# Side-chain replacements in a minibinder against heat shock protein HspQ

Target, HspQ from Pseudomonadota: MPTGVIDKPRQAKFKIGQVVRHRIHPFRGVIFDVDPTFSNTDEWYESIPVEMRPAKDQPFYHLFAENEVTEYIAYVSEQNLLPDTSGDPIRHPQVDEVFDKDGEGNYRVKRSGLH

Starting minibinder, 94 residues: ELFGYKIIPELDEDGNAILILYVDGIQLHIDLDYKMESFIKKNGFESVEEALDDFIEFLYENFLAMFAGYKNLDDEVYEEFREKLRDFFKKIRQ

In silico complex, binder last:
Amino acid sequence: MPTGVIDKPRQAKFKIGQVVRHRIHPFRGVIFDVDPTFSNTDEWYESIPVEMRPAKDQPFYHLFAENEVTEYIAYVSEQNLLPDTSGDPIRHPQVDEVFDKDGEGNYRVKRSGLH
Amino acid sequence: ELFGYKIIPELDEDGNAILILYVDGIQLHIDLDYKMESFIKKNGFESVEEALDDFIEFLYENFLAMFAGYKNLDDEVYEEFREKLRDFFKKIRQ
């Protein structure tokens, strides 16, 4: 069998609509976009201390994110994410604009999303 | 030398006020217009001008400080944050 990528550059662990949590910081979010490899600026990448700097050859995810206090959009490397199986809803105001919840609590992109 | 944070308030391509933060290996995007509107309503302010200093402290505490707080940020970081945000709001709201 070929070792190629299915519909992502390599081996994306997570998909749009999946809820994830940060490995270190107490926040979680739902993925709304995926960069197959690092696609942000060198300025941002170089702001990360060398010992914590993620590999560029991995997926990076855009999250509608929340912590206990508030919500925001976060950009996070795959290596810093874990699955979140809590089942709790994500409070970010844009979630309901982009996603429907299916009958099992998973998020699915709206087919006509902007009606 | 690299440093562990950056504070970038700006207007996006649609003219919306956003704050981009680099902190502890994370990039955050915060919708400043939405957050200010919510903050004013929740706290009973009558205007952006009335709310501004409290709003900046709210942003600092809940984003920059929270993500870096266990690293003991000093007053110089807060002053940088405050000055950048005040300057930004002065520029865009007159």
């Amino acid at each position: 069998m070929p070792t190629g990528v299915i519909d992502k550059p390599r081996q994306a662990k997570f998909k749009i609509g999946q809820v994830v949590r940060h490995r270190i910081h107490p926040f979680r979010g739902v993925i709304f976009d995926v960069d197959p490899t690092f696609s942000n600026t060198d300025e941002w990448y170089e702001s990360i201390p060398v010992e914590m700097r993620p590999a560029k050859d991995q997926p990076f995810y855009h999250l509608f994110a929340e912590n206990e206090v508030t919500e925001y959009i976060a950009y996070v490397s795959e290596q810093n994410l874990l699955p979140d199986t809590s089942g709790d809803p994500i409070r970010h105001p844009q979630v309901d604009e982009v996603f429907d919840k299916d009958g099992e609590g998973n998020y699915r992109v709206k087919r006509s999303g902007l009606h | 030398e690299l440093f562990g944070y950056k504070i970038i308030p700006e207007l996006d391509e649609d003219g919306n006020a956003i704050l981009i933060l680099y902190v502890d290996g994370i990039q955050l995007h915060i919708d400043l217009d939405y957050k200010m509107e919510s903050f004013i309503k929740k706290n009973g302010f009558e205007s952006v001008e009335e709310a501004l200093d409290d709003f900046i402290e709210f942003l600092y505490e809940n984003f920059l400080a929270m993500f870096a707080g266990y690293k003991n940020l000093d007053d110089e970081v807060y002053e940088e944050f405050r000055e950048k945000l005040r300057d930004f709001f002065k520029k865009i709201r007159q």

The modelled site on HspQ included a strand running from Glu71 to Tyr75 and the preceding loop, with Asn67, Val69 and Thr70. Nearby lay a group of ring-bearing residues (His22, His25, Pro26 and Phe27) and a helical stretch carrying Glu43, Trp44 and Ser47. None of these binders was made or tested, so all structures and outcomes are computed predictions.

The starting sequence, which had no reliable predicted placement on HspQ, served as the initial working design, meaning the best design so far.

## 1. Tyrosine 22 to valine

Versus the working design, the candidate with tyrosine 22 changed to valine was predicted to be about as good a binder. Trading an aromatic ring for a small branched side chain in the binder's second strand left its placement uncertain, and the replacement was not kept.

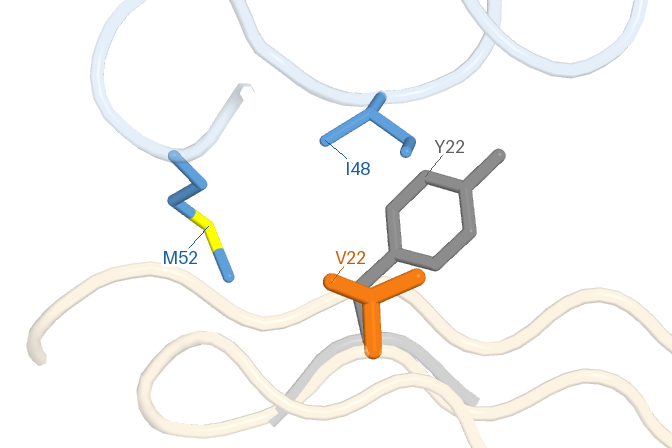
Tyrosine 22 to valine near target Ile48 and Met52, with the old binder laid onto the new pose (old side chain gray, new one orange, target residues blue). These views use one predicted model apiece and draw its polar contacts as dashes; a bond that most other predictions lack is treated as absent in the text.

## 2. Asparagine 62 to tyrosine

Predicted binding dropped on changing asparagine 62 to tyrosine. A large ring replaced a small amide in the binder's second helix, but there were no dependable contacts to explain the loss.

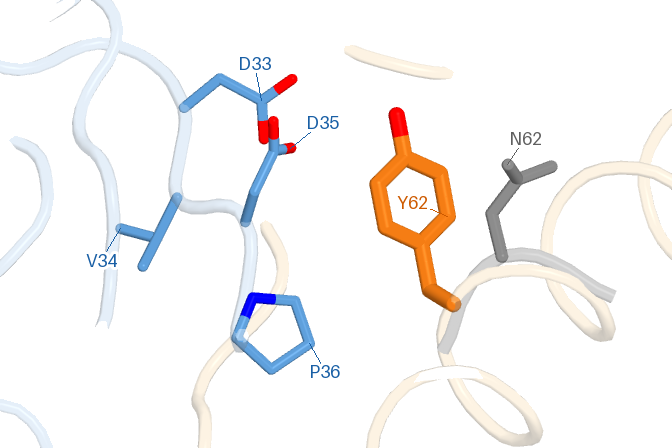
Asparagine 62 to tyrosine near target Asp33, Val34, Asp35 and Pro36, with the old binder laid onto the new pose.

## 3. Lysine 35 to arginine

With lysine 35 changed to arginine, computed affinity decreased. This position in the binder's first helix stayed long and positively charged, and the binding mode stayed unresolved.

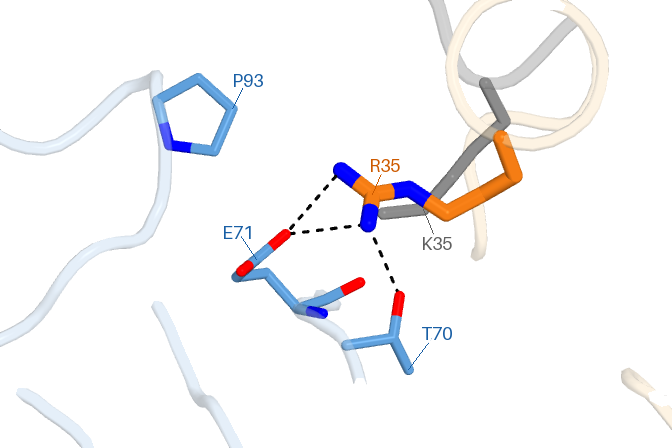
Lysine 35 to arginine, with target Thr70, Glu71 and Pro93.

## 4. Leucine 28 to aspartate

Relative to the working design, the leucine 28 to aspartate candidate was expected to bind worse. Aspartate generally suits strands poorly, which may have mattered in the binder's third strand, though no trustworthy pose supported that idea.

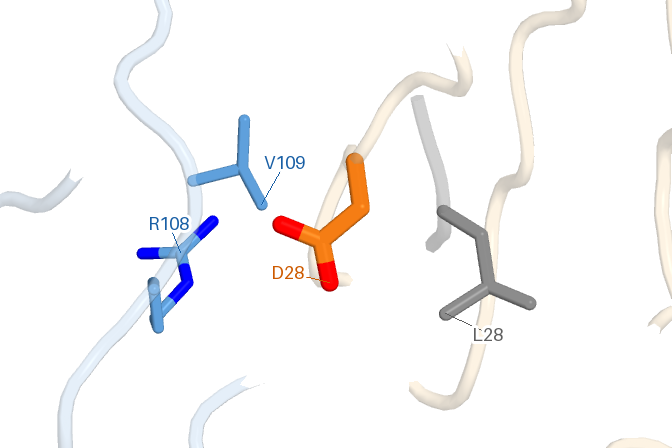
Leucine 28 to aspartate near target Arg108 and Val109, with the old binder laid onto the new pose.

## 5. Positions 6, 22, 63 and 67

Changing lysine 6 to glutamate, tyrosine 22 to leucine, and phenylalanines 63 and 67 to tyrosine gave a predicted regression from the working design. The binder's strands had a charge reversed and a ring removed, while its second helix gained hydroxyl groups. Docking remained uncertain, and no single replacement could be blamed.

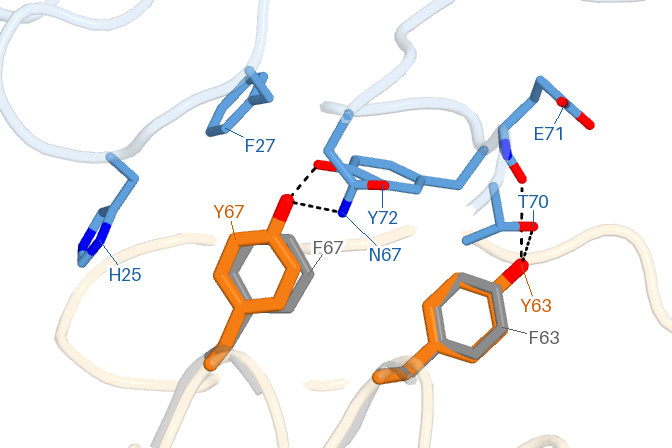
Phenylalanines 67 and 63 to tyrosine, with target His25, Phe27, Asn67, Thr70 and Tyr72.

## 6. Positions 2, 22, 27 and 63

The candidate combining leucine 2 to isoleucine, tyrosine 22 to methionine, glutamine 27 to tryptophan and phenylalanine 63 to tryptophan was modelled as gripping the target less tightly. Large rings on the binder's third strand and second helix did not produce a well-defined complex.

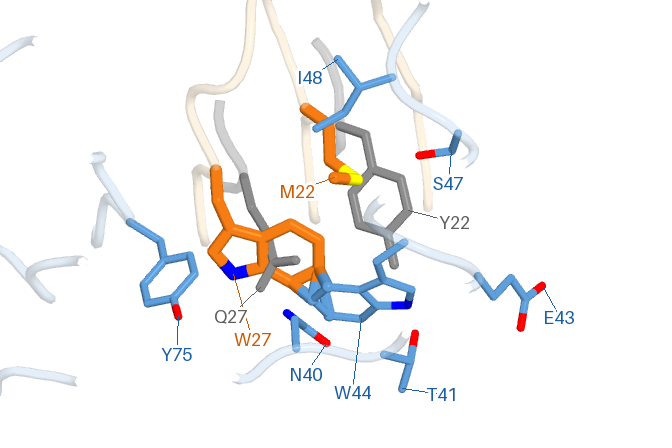
Glutamine 27 to tryptophan and tyrosine 22 to methionine, with target Asn40, Glu43, Trp44 and Tyr75.

## 7. Positions 28, 29, 66 and 70

Versus the working design, the candidate carrying leucine 28 to tryptophan, histidine 29 to methionine, methionine 66 to threonine and tyrosine 70 to valine was predicted to be the weaker binder. These changes to the binder's third strand, second helix and a loop yielded no interpretable interface. The starting sequence remained the working design.

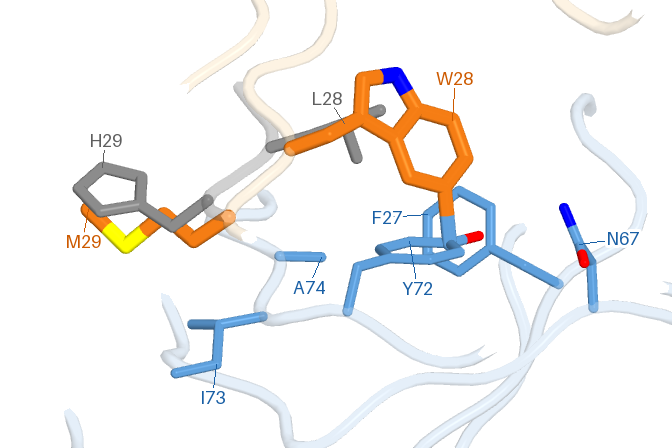
Leucine 28 to tryptophan and histidine 29 to methionine, with target Phe27, Tyr72, Ile73 and Ala74.

## 8. Positions 2, 63, 66 and 67

Given leucine 2 to histidine, phenylalanine 63 to leucine, methionine 66 to leucine and phenylalanine 67 to tyrosine, predicted binding rose sharply. The candidate settled into a credible pose and became the working design.

On the binder's second helix, Tyr67 rested against target His25, Pro26, Phe27 and Tyr72 and hydrogen-bonded to target Asn67 and Tyr72. A ring tipped with a hydroxyl plausibly suited this mix of rings and polar groups. Binder Leu63 lay against target Thr70 and Tyr72. Binder Leu66 only grazed target Pro26 and Asn67, as the binder's loop residue His2 did target Pro49 and Glu51.

No replacement could be credited alone. Tyr67 had also appeared in candidate 5, so any benefit from it apparently depended on the residues accompanying it.

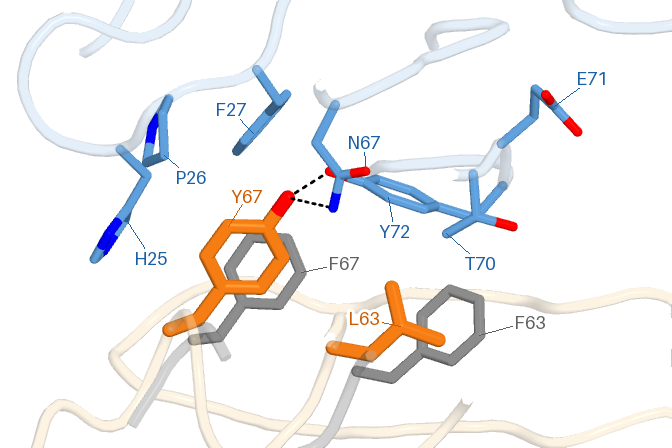
Phenylalanine 67 to tyrosine and phenylalanine 63 to leucine, with target His25, Pro26, Phe27, Asn67, Thr70 and Tyr72.

## 9. Positions 28, 58, 62 and 63

With leucine 28 changed to valine, phenylalanine 58 to leucine, asparagine 62 to arginine and leucine 63 to phenylalanine, computed affinity decreased greatly, and the candidate was dropped.

All had been interface residues. Binder Leu28 had covered target Tyr72 and Ala74, binder Phe58 and Leu63 had met target Thr70, and binder Asn62 had made a backbone hydrogen bond with target Asn67. Afterwards the binder could not be placed reliably. Added bulk at 62 and 63 may have crowded the target loop, but the effects were inseparable.

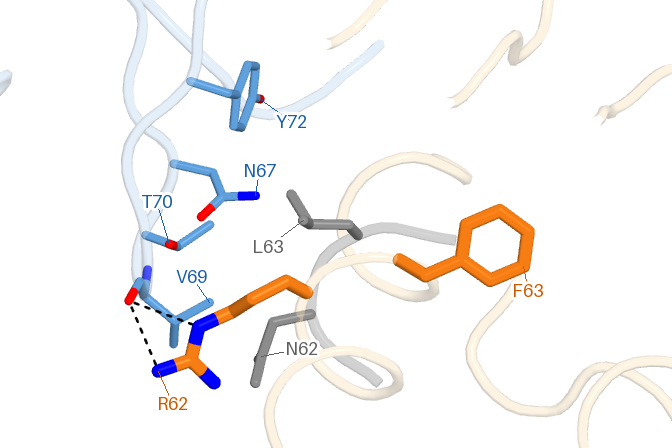
Asparagine 62 to arginine and leucine 63 to phenylalanine, with target Asn67, Val69, Thr70 and Tyr72.

## 10. Isoleucine 26 to asparagine

Relative to the working design, the isoleucine 26 to asparagine candidate was expected to bind about the same, and it was not adopted. In the binder's third strand, isoleucine had packed against target His25 and Phe27, whereas asparagine hydrogen-bonded to target His22 and His25. Histidine can accept either kind of partner, and the polar bonds seemed to offset the lost packing.

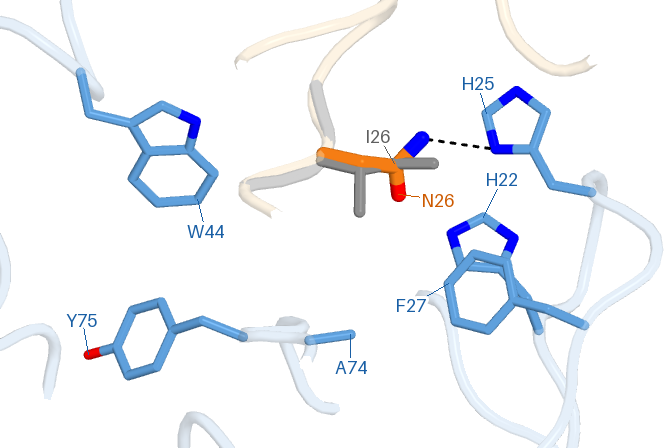
Isoleucine 26 to asparagine, with target His22, His25 and Phe27.

## 11. Isoleucine 26 to threonine

Changing isoleucine 26 to threonine gave a large predicted regression from the working design. The packing against target His25 and Phe27 disappeared, leaving glancing contacts with target His22, Trp44, Tyr75 and Val76. Threonine is shorter than both isoleucine and asparagine, and perhaps could reproduce neither the packing of one nor the hydrogen bonds of the other. New contacts from binder Lys6 to target Ser47 and from binder His29 to target Ile73 did not compensate.

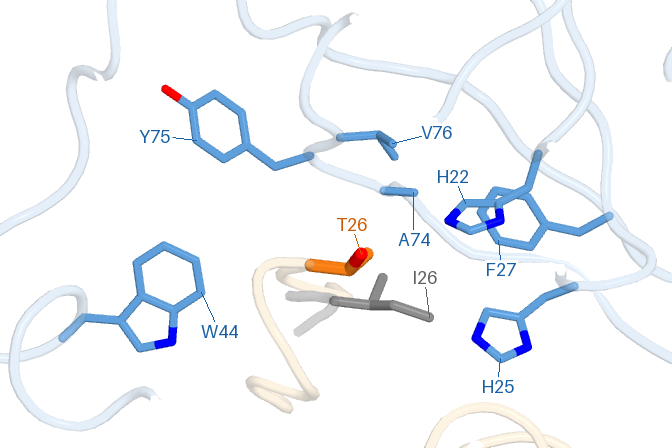
Isoleucine 26 to threonine, with target His22, His25, Phe27, Trp44, Tyr75 and Val76.

## 12. Positions 27, 28, 30 and 67

The candidate combining glutamine 27 to tyrosine, leucine 28 to tyrosine, isoleucine 30 to valine and tyrosine 67 to isoleucine was modelled as gripping far less tightly, and it lost its defined pose.

Binder Gln27 had hydrogen-bonded to target Asn40, leaned on target Trp44 and paired backbone to backbone with target Tyr75, while binder Ile30 had only brushed target Tyr72. Rings at 27 and 28 may have disturbed the strand pairing, and isoleucine at 67 offered neither ring nor hydroxyl. Either could have contributed.

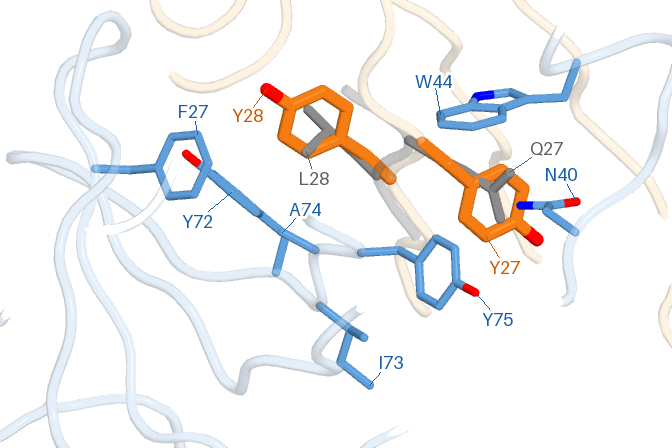
Glutamine 27 and leucine 28 to tyrosine, with target Asn40, Trp44, Tyr72, Ala74 and Tyr75.

## 13. Lysine 35 to threonine

Versus the working design, the lysine 35 to threonine candidate was predicted to be the stronger binder, and it was carried forward.

Lysine had hydrogen-bonded to target Thr70 and the backbone of target Glu71, and had formed a salt bridge with that glutamate. Threonine merely skimmed both residues, and binder Phe58 also lost its contact with target Thr70. The contacts therefore did not explain the gain. Possibly, immobilizing a long charged side chain and stripping away its water cost more than its bonds returned, which would also fit the earlier arginine result.

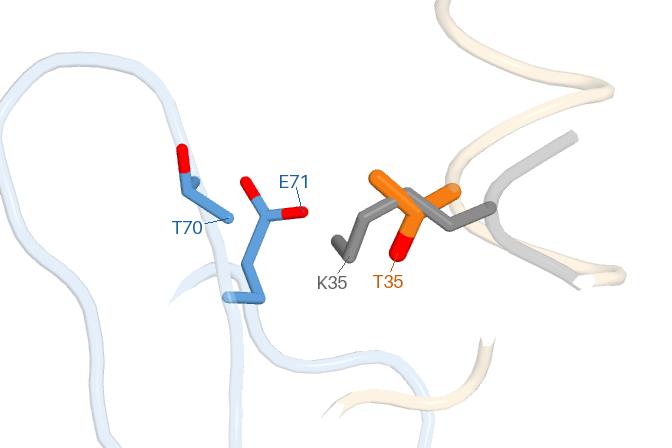
Lysine 35 to threonine, with target Thr70 and Glu71.

## 14. Leucine 28 to methionine

Predicted binding stayed about level on changing leucine 28 to methionine. Leucine had touched target Tyr72 and Ala74, and methionine kept only Tyr72. A flexible hydrophobic side chain against that ring appeared sufficient, but the working design retained leucine.

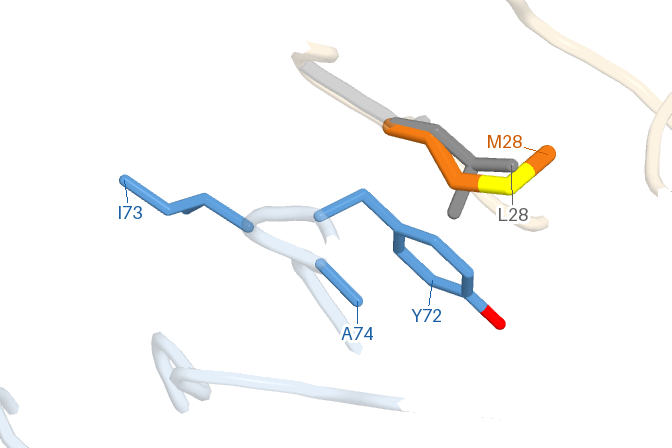
Leucine 28 to methionine, with target Tyr72, Ile73 and Ala74.

## 15. Leucine 63 to valine

With leucine 63 changed to valine, computed affinity decreased. Valine still met target Thr70 but no longer reached target Tyr72. Its shorter reach, and perhaps its poorer fit to a helix, offered a likely explanation, and leucine stayed.

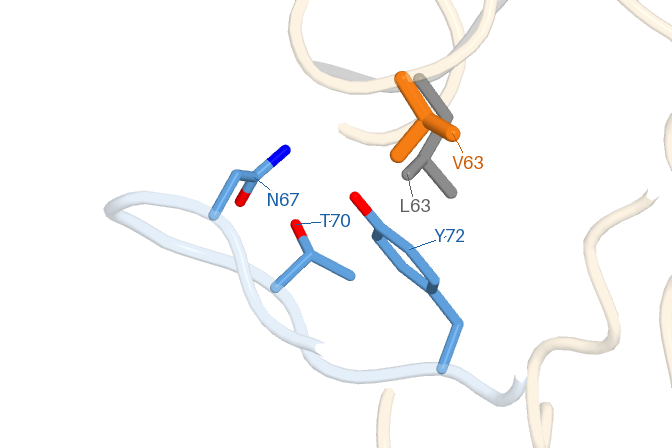
Leucine 63 to valine, with target Asn67, Thr70 and Tyr72.

## 16. Positions 22, 26, 62 and 63

Relative to the working design, the candidate carrying tyrosine 22 to phenylalanine, isoleucine 26 to lysine, asparagine 62 to histidine and leucine 63 to serine was expected to bind far worse.

Binder Tyr22 had rested on target Glu43 and Trp44, and binder Asn62 on target Val69, but no convincing complex remained. Serine at 63 probably gave up the packing on target Tyr72, as valine had, and lysine at 26 may have been ill suited to the target's histidines and Phe27. Neither effect was isolated.

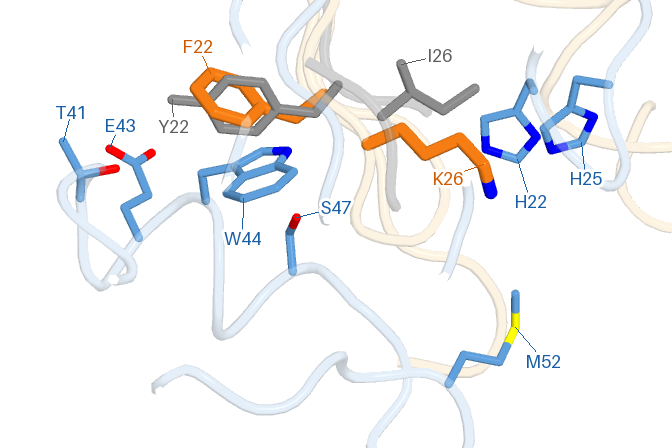
Isoleucine 26 to lysine and tyrosine 22 to phenylalanine near target His22, His25, Glu43 and Trp44, with the candidate laid onto the earlier design's pose.

## 17. Lysine 6 to tyrosine

Changing lysine 6 to tyrosine gave a predicted regression from the working design. From the binder's first strand, lysine had lain against target Glu43 and formed a salt bridge with it. Tyrosine touched target Ser47 instead, and binder Tyr22 also lost contact with target Glu43. Unlike the charge pair at position 35, this one appeared worth keeping.

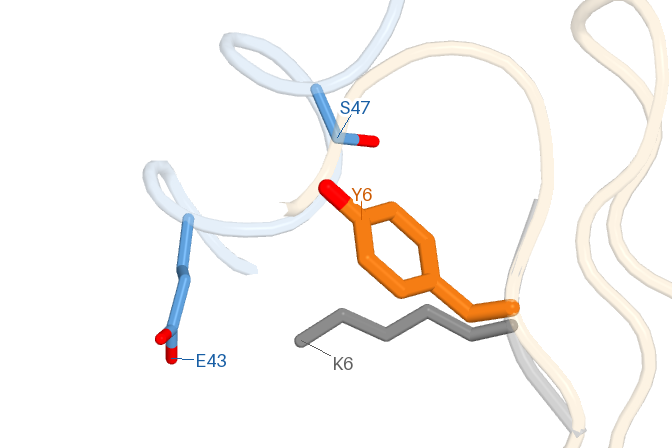
Lysine 6 to tyrosine, with target Glu43 and Ser47.

## The final design and what HspQ wants from a binder

The best design overall was candidate 13: EHFGYKIIPELDEDGNAILILYVDGIQLHIDLDYTMESFIKKNGFESVEEALDDFIEFLYENLLALYAGYKNLDDEVYEEFREKLRDFFKKIRQ

It carried leucine 2 to histidine, lysine 35 to threonine, phenylalanine 63 to leucine, methionine 66 to leucine and phenylalanine 67 to tyrosine. Its interface was confidently modelled, and its predicted binding was far better than that of the start.

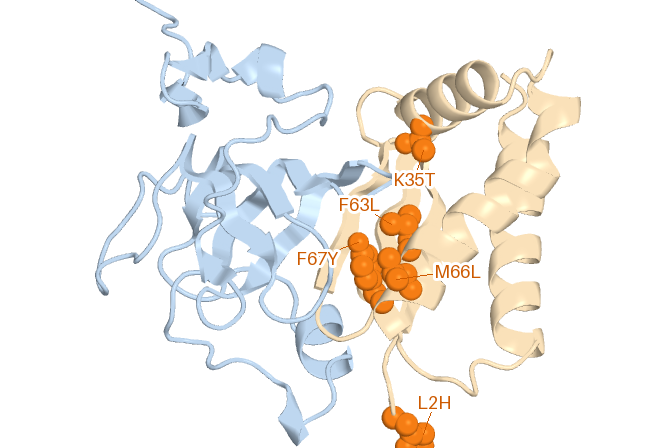
The whole final complex, with the target pale blue, the binder pale orange and the side chains that differ from the start as orange spheres.

The predictions favored a binder strand paired with the target's strand, through backbone hydrogen bonds from binder Gln27 and His29 to target Tyr75 and Ile73, respectively. Along it, position 28 suited leucine or methionine against target Tyr72. Position 26 suited a side chain able to engage target His25, whether by packing (isoleucine) or by hydrogen bonding (asparagine).

They also favored a helix presenting tyrosine at 67 to the target's cluster of rings, and an aliphatic residue at 63 long enough to span target Thr70 and Tyr72. In support, binder Phe58 and Asn62 lay on target Val69, binder Leu66 on target Pro26 and binder Tyr34 on target Pro93, while binder Asp24 hydrogen-bonded to target His25. At the target's helix, the preferred arrangement was a positive binder Lys6 beside target Glu43, with binder Tyr22 on target Trp44.

The predictions disfavored threonine at 26, valine at 63 and tyrosine at 6, and every multiple replacement tried on the established interface erased its pose. At 35 they preferred a small threonine to a salt-bridging lysine, so a modelled bond alone was not sufficient reason to keep a residue.